User: How can a binder grip a surface where a few hydrophobic side chains sit among glutamates and lysines that prefer water? My target is a bacterial RelE/ParE family toxin from a type II toxin-antitoxin system, and my binder is a nanobody.

Target: MKFELKFSVEADLQLEELEQSPDKKAVCKALHKALGYMETNLKHPSLNTHLYSRESGKNGEKVFESYAQNKTPGAYRIFWHYGPVAGAIFILSIVPHP

Starting nanobody: EVQVVESGGGLVQPGGSLRLSCAASGFTIPPSRIVWGWYRQAPGNQHERVAIIMADGTTVYPDSVKGRFTISRDNAKNTGYLQMNSLKSEDTAVYYCATVDYLSESWDDAYWGQGTQVTVSS

Modelled complex:
């Protein structure tokens, strides 16, 4: 099943900053790959997706946490929820793992 | 209703400094969710983004101001700031503050101030 990805203001800025950082090319490649899986194969095991109960979307949506496959320090986490538009995934934030 | 008001603009000589403030009020969300942005527009030009502070505290600057401008915020006062140092004549513009909930899909949901003039002239 294909999903349309939509990005929050913050996630869009976070991704833009990474794409403009010359020392983050490997991270950007991993993020684009993970986002590609989210569009085409959301169950792909490399995403390591699970419910993230500490946060909710703007309208109370259940938030999930997925990962960009990156074995360098600071692997990235992708927070997202389904909808609200049918067939869409809303990316809330893209942050490094502490 | 949400209001965004800039202050601190003025006339300054090249090499000088100014500190802009952006007072926000009427938001129903916690101040920690606000993304603050400063934009500028000189006559005949498009808006240029000059500083962003994201909800997570990360800051972003274009090369034209990097190292000279510093964005910050005070969540307790619901206020954003832009410290502008080493000002140049090309920094002359109207400076606008923009605020948006980081969970919003679009900058179309942003609230903008009316602008404050910064003029750098000898």
């Amino acid at each position: 099943m294909k999903f349309e990805l939509k990005f929050s203001v913050e996630a869009d800025l976070q991704l833009e900053e990474l794409e403009q950082s010359p020392d983050k090319k490997a991270v950007c490649k991993a993020l684009h790959k993970a986002l590609g899986y989210m569009e085409t194969n959301l169950k792909h095991p490399s995403l390591n997706t699970h419910l993230y109960s500490r946060e909710s979307g703007k309208n109370g949506e259940k938030v999930f946490e997925s990962y960009a496959q990156n074995k360098t320090p600071g692997a990235y986490r992708i927070f997202w929820h389904y909808g609200p538009v049918a067939g869409a995934i809303f990316i809330l934030s893209i942050v490094p793992h502490p | 209703e949400v209001q965004v008001v800039e202050s601190g603009g003025g006339l300054v000589q090249p090499g000088g400094s100014l500190r802009l403030s952006c007072a926000a009020s009427g938001f129903t969300i916690p101040p920690s969710r606000i993304v603050w942005g400063w934009y500028r527009q000189a006559p005949g030009n498009q808006h240029e983004r000059v500083a962003i502070i994201m909800a997570d505290g990360t800051t972003v600057y274009p090369d034209s101001v990097k190292g000279r401008f510093t964005i910050s915020r005070d969540n307790a006062k619901n206020t954003g700031y832009l410290q502008m140092n080493s000002l140049k004549s090309e920094d002359t513009a109207v400076y606008y503050c923009a605020t948006v909930d980081y969970l919003s899909e679009s900058w179309d949901d942003a609230y903008w101030g009316q602008g404050t003039q910064v003029t750098v002239s000898s």

Reply: It has to cover the hydrophobic groups while giving any buried polar group a partner. All structures and binding effects here are computed, not measured. Residues are numbered sequentially along each chain, not by an antibody scheme.

User: The first variant has aspartate in place of Tyr102 and glycine in place of Ser104. Tyr102 hydrogen-bonds to target Ser8 and Glu10 and rests against the latter; Ser104 bonds to target Val9 and Lys58. What's the binding verdict?

Reply: Unfavorable: weaker predicted binding. No reliable pose emerges. Aspartate may repel target Glu10, and glycine may loosen this loop, CDR3.

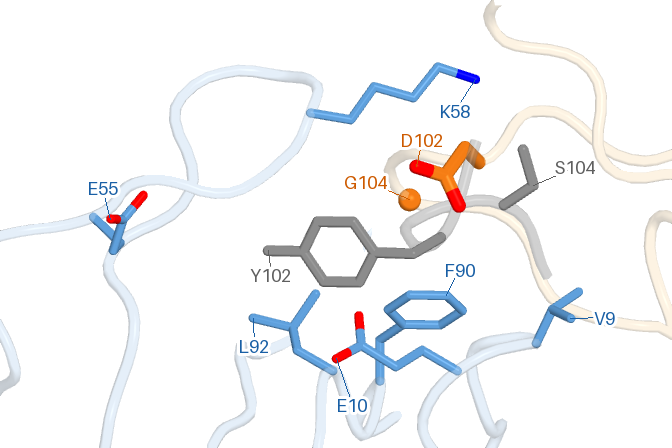
Aspartate in place of Tyr102 and glycine in place of Ser104 near target Val9, Glu10 and Lys58, with old side chains gray, new ones orange and target residues blue. The close-ups each come from a single predicted structure, whose polar contacts are dashed; the text goes by what most predictions agree on, which may be fewer bonds.

User: Take tryptophan in place of Val35 in CDR1 and glutamate in place of Asp56 in CDR2. Val35 grazes target Glu10 and Leu13; Asp56 hydrogen-bonds to target Glu10 and Gln14. Improvement or regression?

Reply: A large predicted regression, with the binder's placement uncertain. The bulky indole may not fit, or the longer acid may press toward target Glu10.

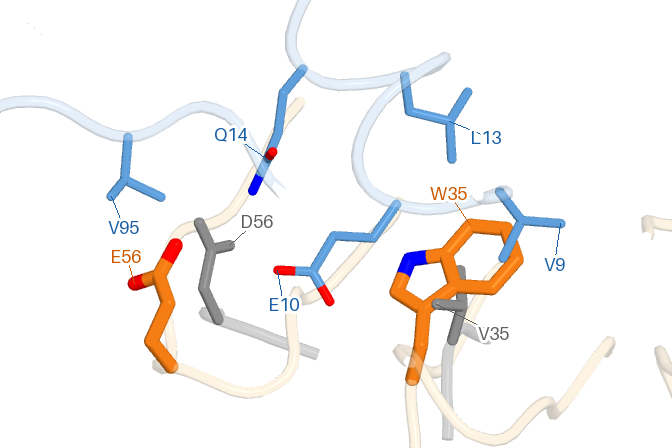
Tryptophan in place of Val35 and glutamate in place of Asp56, near target Glu10, Leu13 and Gln14.

User: What are asparagine in place of Tyr102 and valine in place of Leu103 likely to do? The originals lie against target Glu10 and Lys58, respectively.

Reply: They are predicted to diminish binding. There is no dependable pose to inspect, but both smaller side chains may cover less of the target.

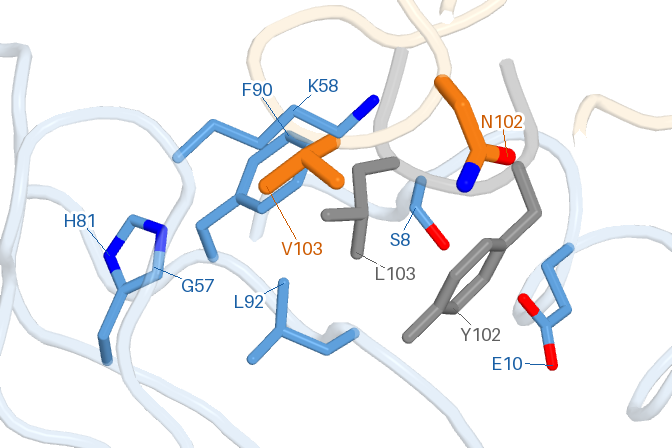
Asparagine in place of Tyr102 and valine in place of Leu103, near target Glu10 and Lys58.

User: Report the expected outcome of phenylalanine in place of Glu105, which forms a salt bridge with target Lys6 and touches target Phe90.

Reply: Binding is expected to be impaired, and the new contacts are uncertain. A ring probably cannot make up for the lost charge pair.

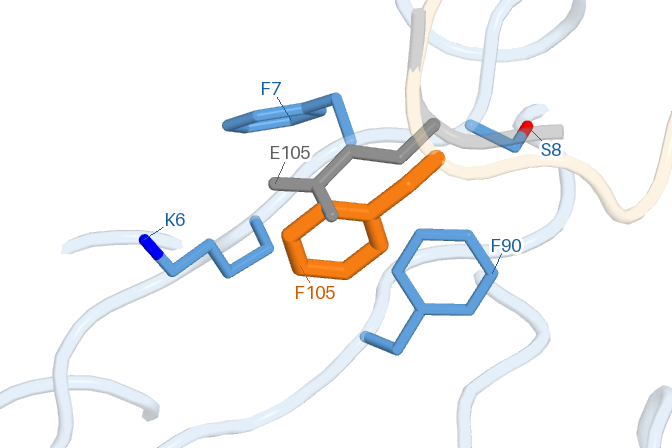
Phenylalanine in place of Glu105, near target Lys6 and Phe90.

User: Is alanine in place of Met54 deleterious? This CDR2 methionine lies against Glu10, Leu13 and Gln14 on the target's helix.

Reply: No, it is predicted to be highly advantageous, and this variant becomes the baseline. Ala54 touches only target Leu13, while binder Val35, Ile52 and Thr58 gain packing against target Val9, Leu13 and Glu17, respectively. Binder Ser104 loses its bond to target Lys58. Methionine may have been propping the surfaces apart, whereas a methyl group lets its neighbors settle onto the helix.

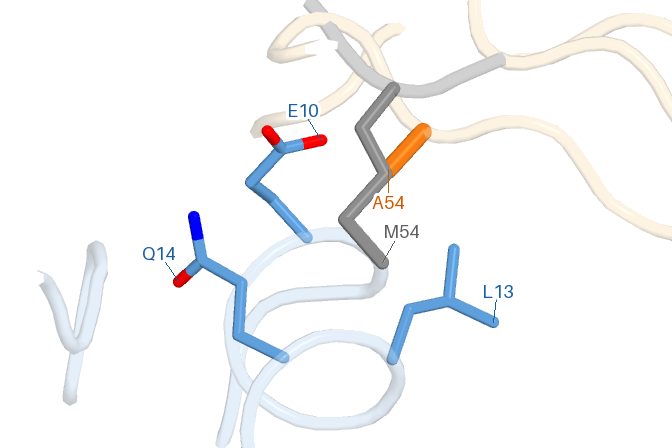
Alanine in place of Met54, near target Glu10, Leu13 and Gln14.

User: What's the verdict on phenylalanine in place of Ser104, whose backbone hydrogen-bonds to that of target Val9?

Reply: Very unfavorable: much weaker predicted binding, with no trustworthy pose. The ring may crowd a spot where the two backbones need to meet.

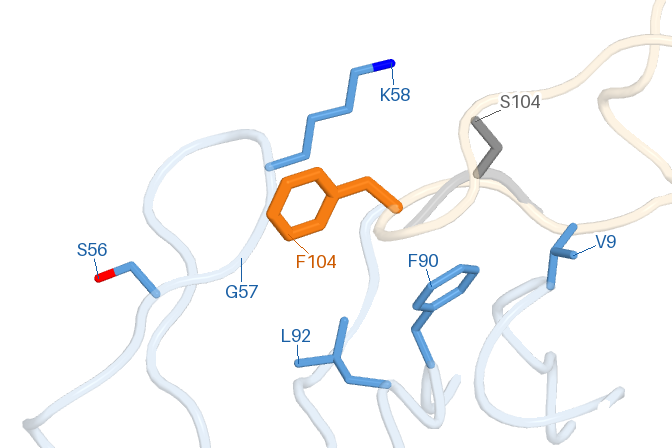
Phenylalanine in place of Ser104, near target Val9, Lys58 and Phe90.

User: Consider phenylalanine in place of Pro31 and arginine in place of Tyr102. Pro31, in CDR1, has no lasting target contact; Tyr102 packs against target Glu10 and bonds to its backbone. Improvement or regression?

Reply: A predicted improvement, and both join the baseline. Arg102 keeps those contacts and adds a salt bridge to target Glu10 and a backbone bond to target Val9, though binder Leu103 leaves target Leu92. Phe31 makes no stable contact. Charge pairing is a plausible reason, but neither substitution is tested alone.

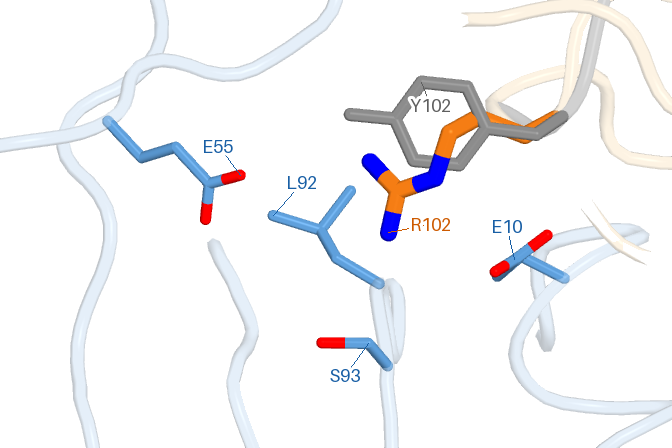
Arginine in place of Tyr102, near target Glu10 and Glu55.

User: What is glutamine in place of Asp109 likely to do? This CDR3 aspartate only brushes target Lys58.

Reply: It is predicted to diminish binding greatly. The pose shifts, and Gln109 grazes target Glu10. Binder Val35 and Ala54 come off target Val9 and Leu13, and binder Asp56 loses its backbone bond to target Glu10. The aspartate's faint contact doesn't explain so large an effect.

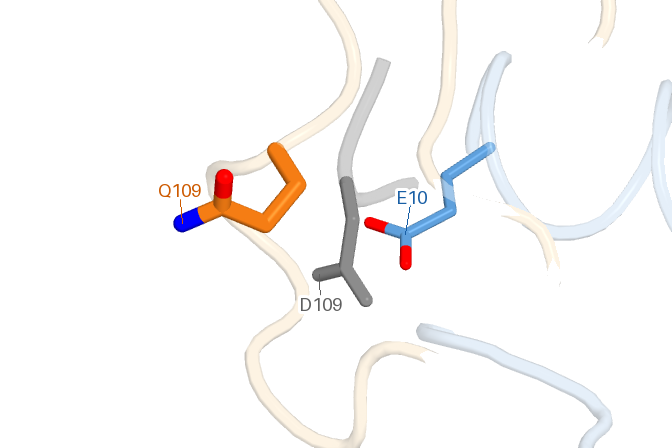
Glutamine in place of Asp109 near target Glu10, with the old binder laid onto the new pose.

User: Give the expected outcome of histidine in place of Asp56 and alanine in place of Leu103. Asp56 bonds to target Glu10 and Gln14, despite sharing the glutamate's charge; Leu103 leans on target Lys58.

Reply: Binding is expected to be severely impaired. His56 keeps the backbone bond and reaches target Val95 but loses the bond to target Gln14, while Ala103 hardly touches anything. Binder Arg102 swaps its salt bridge from target Glu10 to Glu55. The lost bond and packing may outweigh any relief of repulsion.

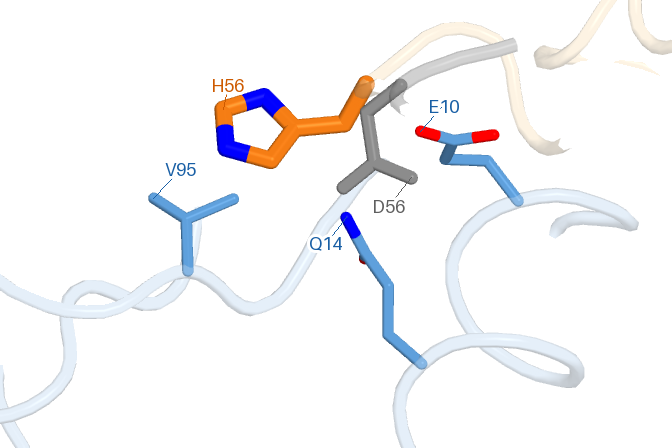
Histidine in place of Asp56, near target Glu10, Gln14 and Val95.

User: Is lysine in place of Ser104, with alanine in place of Glu105, deleterious? The serine holds the backbone of target Val9; the glutamate meets target Lys6 and Phe90.

Reply: Yes, strongly so in the prediction, which yields no convincing pose. Removing an acid and adding a base probably suits the nearby target Lys6 and Lys58 poorly.

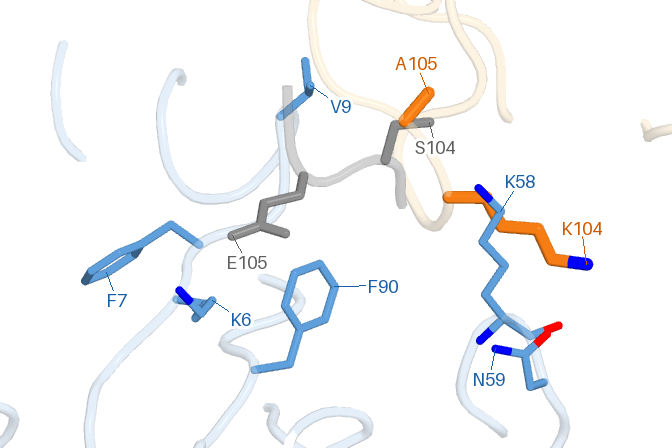
Lysine in place of Ser104 and alanine in place of Glu105, laid onto the earlier pose near target Lys6, Lys58 and Phe90.

User: What's the verdict on valine in place of Leu103 and isoleucine in place of Trp107? The originals cover target Lys58 and Val9, respectively.

Reply: Indifferent: no real predicted change, so the baseline stays. Val103 touches target Lys58 and Leu92, Ile107 only skims target Val9, and binder Glu105 loses its packing against target Lys6. Gains and losses may cancel.

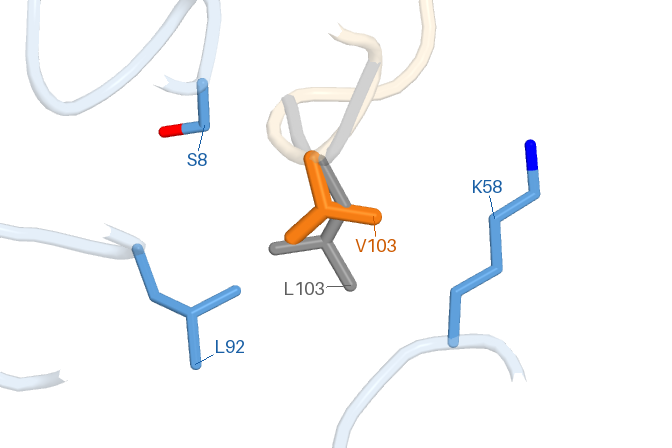
Valine in place of Leu103, near target Lys58 and Leu92.

User: Take leucine in place of Val100, which touches target Val9, and tyrosine in place of Arg102, which bonds to target Val9 and Glu10. Improvement or regression?

Reply: A predicted regression. Leu100 still meets target Val9, but binder Val35 no longer does. Tyr102 lacks the salt bridge and the backbone bond to target Val9. That fits a useful role for arginine, though crowding by leucine could also be responsible.

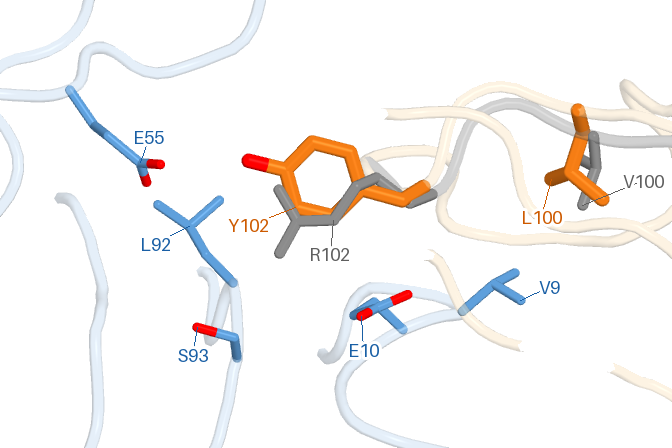
Leucine in place of Val100 and tyrosine in place of Arg102, near target Val9 and Glu10.

User: What are valine in place of Trp36 and methionine in place of Trp107 likely to do? Trp36 makes no consistent target contact; Trp107 rests on target Val9.

Reply: They are predicted to enhance binding, and both enter the baseline. Val36 stays out of the interface, and Met107 still covers target Val9. Binder Leu103 gains target Leu92, while binder Glu105 loses packing against target Lys6. Flexible methionine may help CDR3 settle, or Val36 may act indirectly.

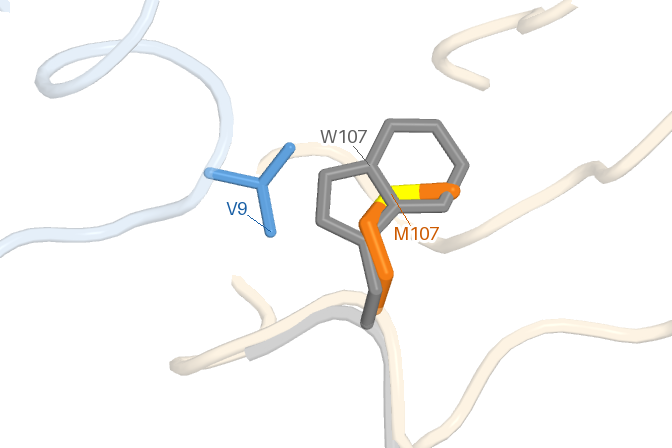
Methionine in place of Trp107, near target Val9.

User: Report the expected outcome of leucine in place of both Ala54 and Thr58, which touch target Leu13 and Glu17, respectively.

Reply: Binding is expected to be impaired. Leu54 adds contact with target Glu10, and Leu58 with target Gln14. However, binder Ile52 and Val60 lose target Leu13 and Glu16, and binder Asp56 loses its backbone bond. The added bulk may lift CDR2 off the helix.

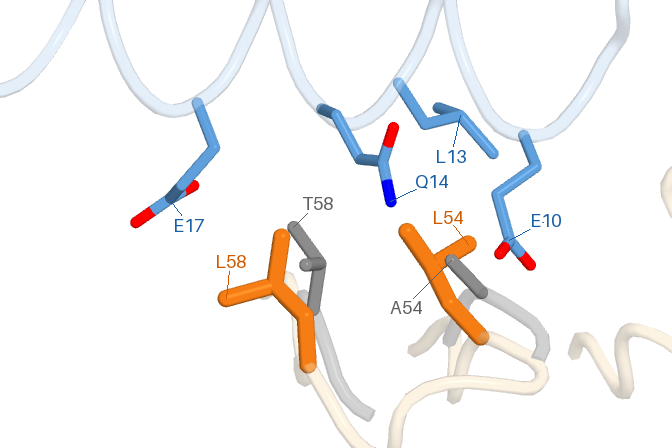
Leucine in place of Ala54 and Thr58, near target Leu13, Gln14 and Glu17.

User: Is tyrosine in place of Ala54, with serine in place of Arg102, deleterious? Ala54 touches target Leu13; Arg102 bonds to the backbone of target Val9 and Glu10.

Reply: Yes, it is predicted to be highly deleterious. Tyr54 spreads across target Glu10, Leu13 and Gln14, but binder Asp56 loses both hydrogen bonds and binder Val35 leaves target Val9. Ser102 bonds to target Ser8 and Glu10, no longer to Val9. Bulk at position 54 again looks costly, although serine may share the blame.

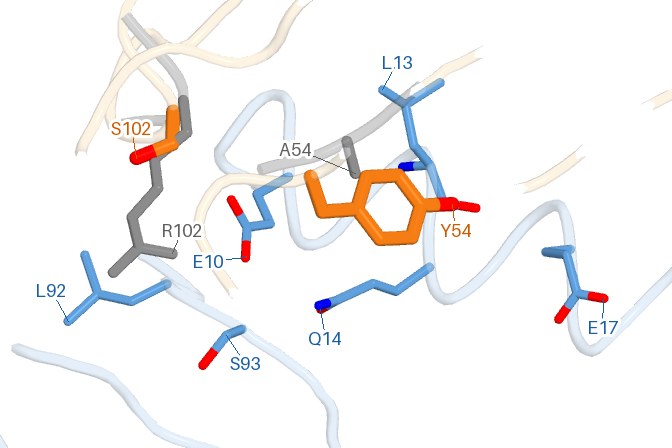
Tyrosine in place of Ala54 and serine in place of Arg102, near target Glu10, Leu13 and Gln14.

User: What's the verdict on glutamine in place of Asp56, the acid that hydrogen-bonds to target Glu10 and Gln14?

Reply: Indifferent: predicted binding is about the same, and the baseline stands. Gln56 keeps both bonds and removes the like-charge pairing, while binder Met107 slips off target Val9. Hydrogen bonding may matter more here than charge.

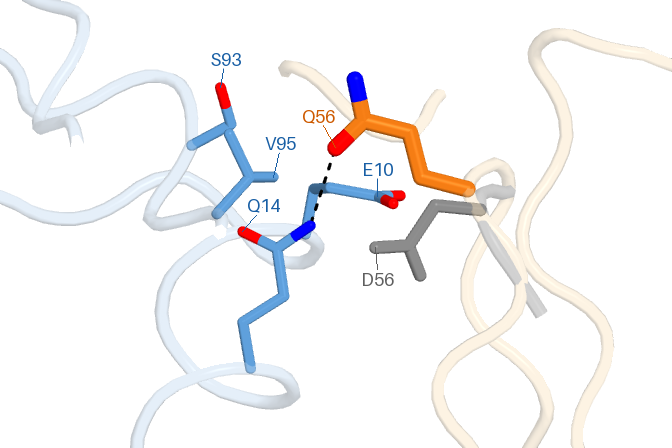
Glutamine in place of Asp56, near target Glu10 and Gln14.

User: Consider isoleucine in place of Val35 and arginine in place of Ser104. Both originals meet target Val9, through packing and a backbone bond, respectively. Improvement or regression?

Reply: A predicted regression. Ile35 reaches target Val9, Glu10 and Leu13, but binder Val100 and Met107 lose their hold on that valine. Arg104 keeps the backbone bond but sits near positively charged target Lys58. Crowding, repulsion or both may be at work.

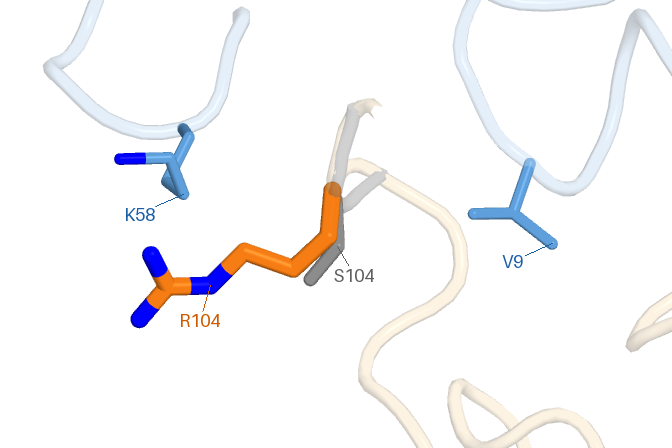
Arginine in place of Ser104, near target Val9 and Lys58.

User: Which design comes out best overall?

Reply: The one with phenylalanine in place of Pro31, valine in place of Trp36, alanine in place of Met54, arginine in place of Tyr102 and methionine in place of Trp107. It is predicted to bind far better than the start, with a confidently modelled interface.

Final nanobody: EVQVVESGGGLVQPGGSLRLSCAASGFTIPFSRIVVGWYRQAPGNQHERVAIIAADGTTVYPDSVKGRFTISRDNAKNTGYLQMNSLKSEDTAVYYCATVDRLSESMDDAYWGQGTQVTVSS

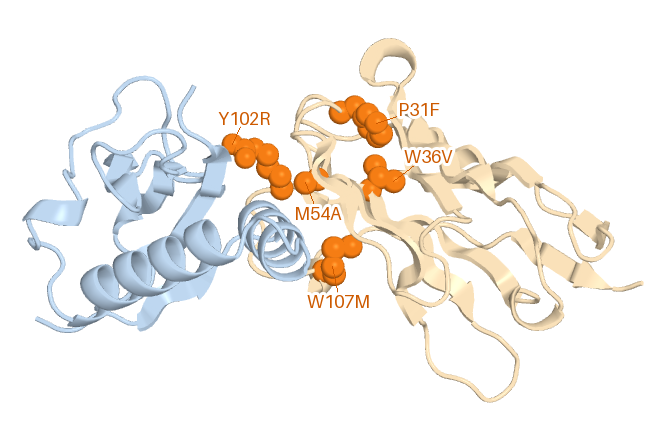
The final complex, with the target pale blue, the binder pale orange and side chains that differ from the start as orange spheres.

User: What does this target want from a binder?

Reply: The predictions favor a close fit around target Val9 and Leu13. Binder Val35, Val100 and Met107 surround the valine, while binder Ile52 and Ala54 cover the leucine. A small side chain at 54 is the clearest preference.

Around that core, they favor binder Arg102 and a small Ser104 pairing with the target's backbone, an aliphatic residue at 103 against target Lys58 and Leu92, and aspartate or glutamine at 56 bonding to target Gln14. Binder Glu105 pairs with target Lys6, and binder Arg49, never varied, with target Glu16. Binder Asp109 is worth keeping, though its role is unexplained.

They disfavor bulk at binder positions 54 and 104 and loss of the acid at 105 or 109. Larger residues at 35 and positive charge at 104 also look unwelcome, though that evidence comes only from paired substitutions.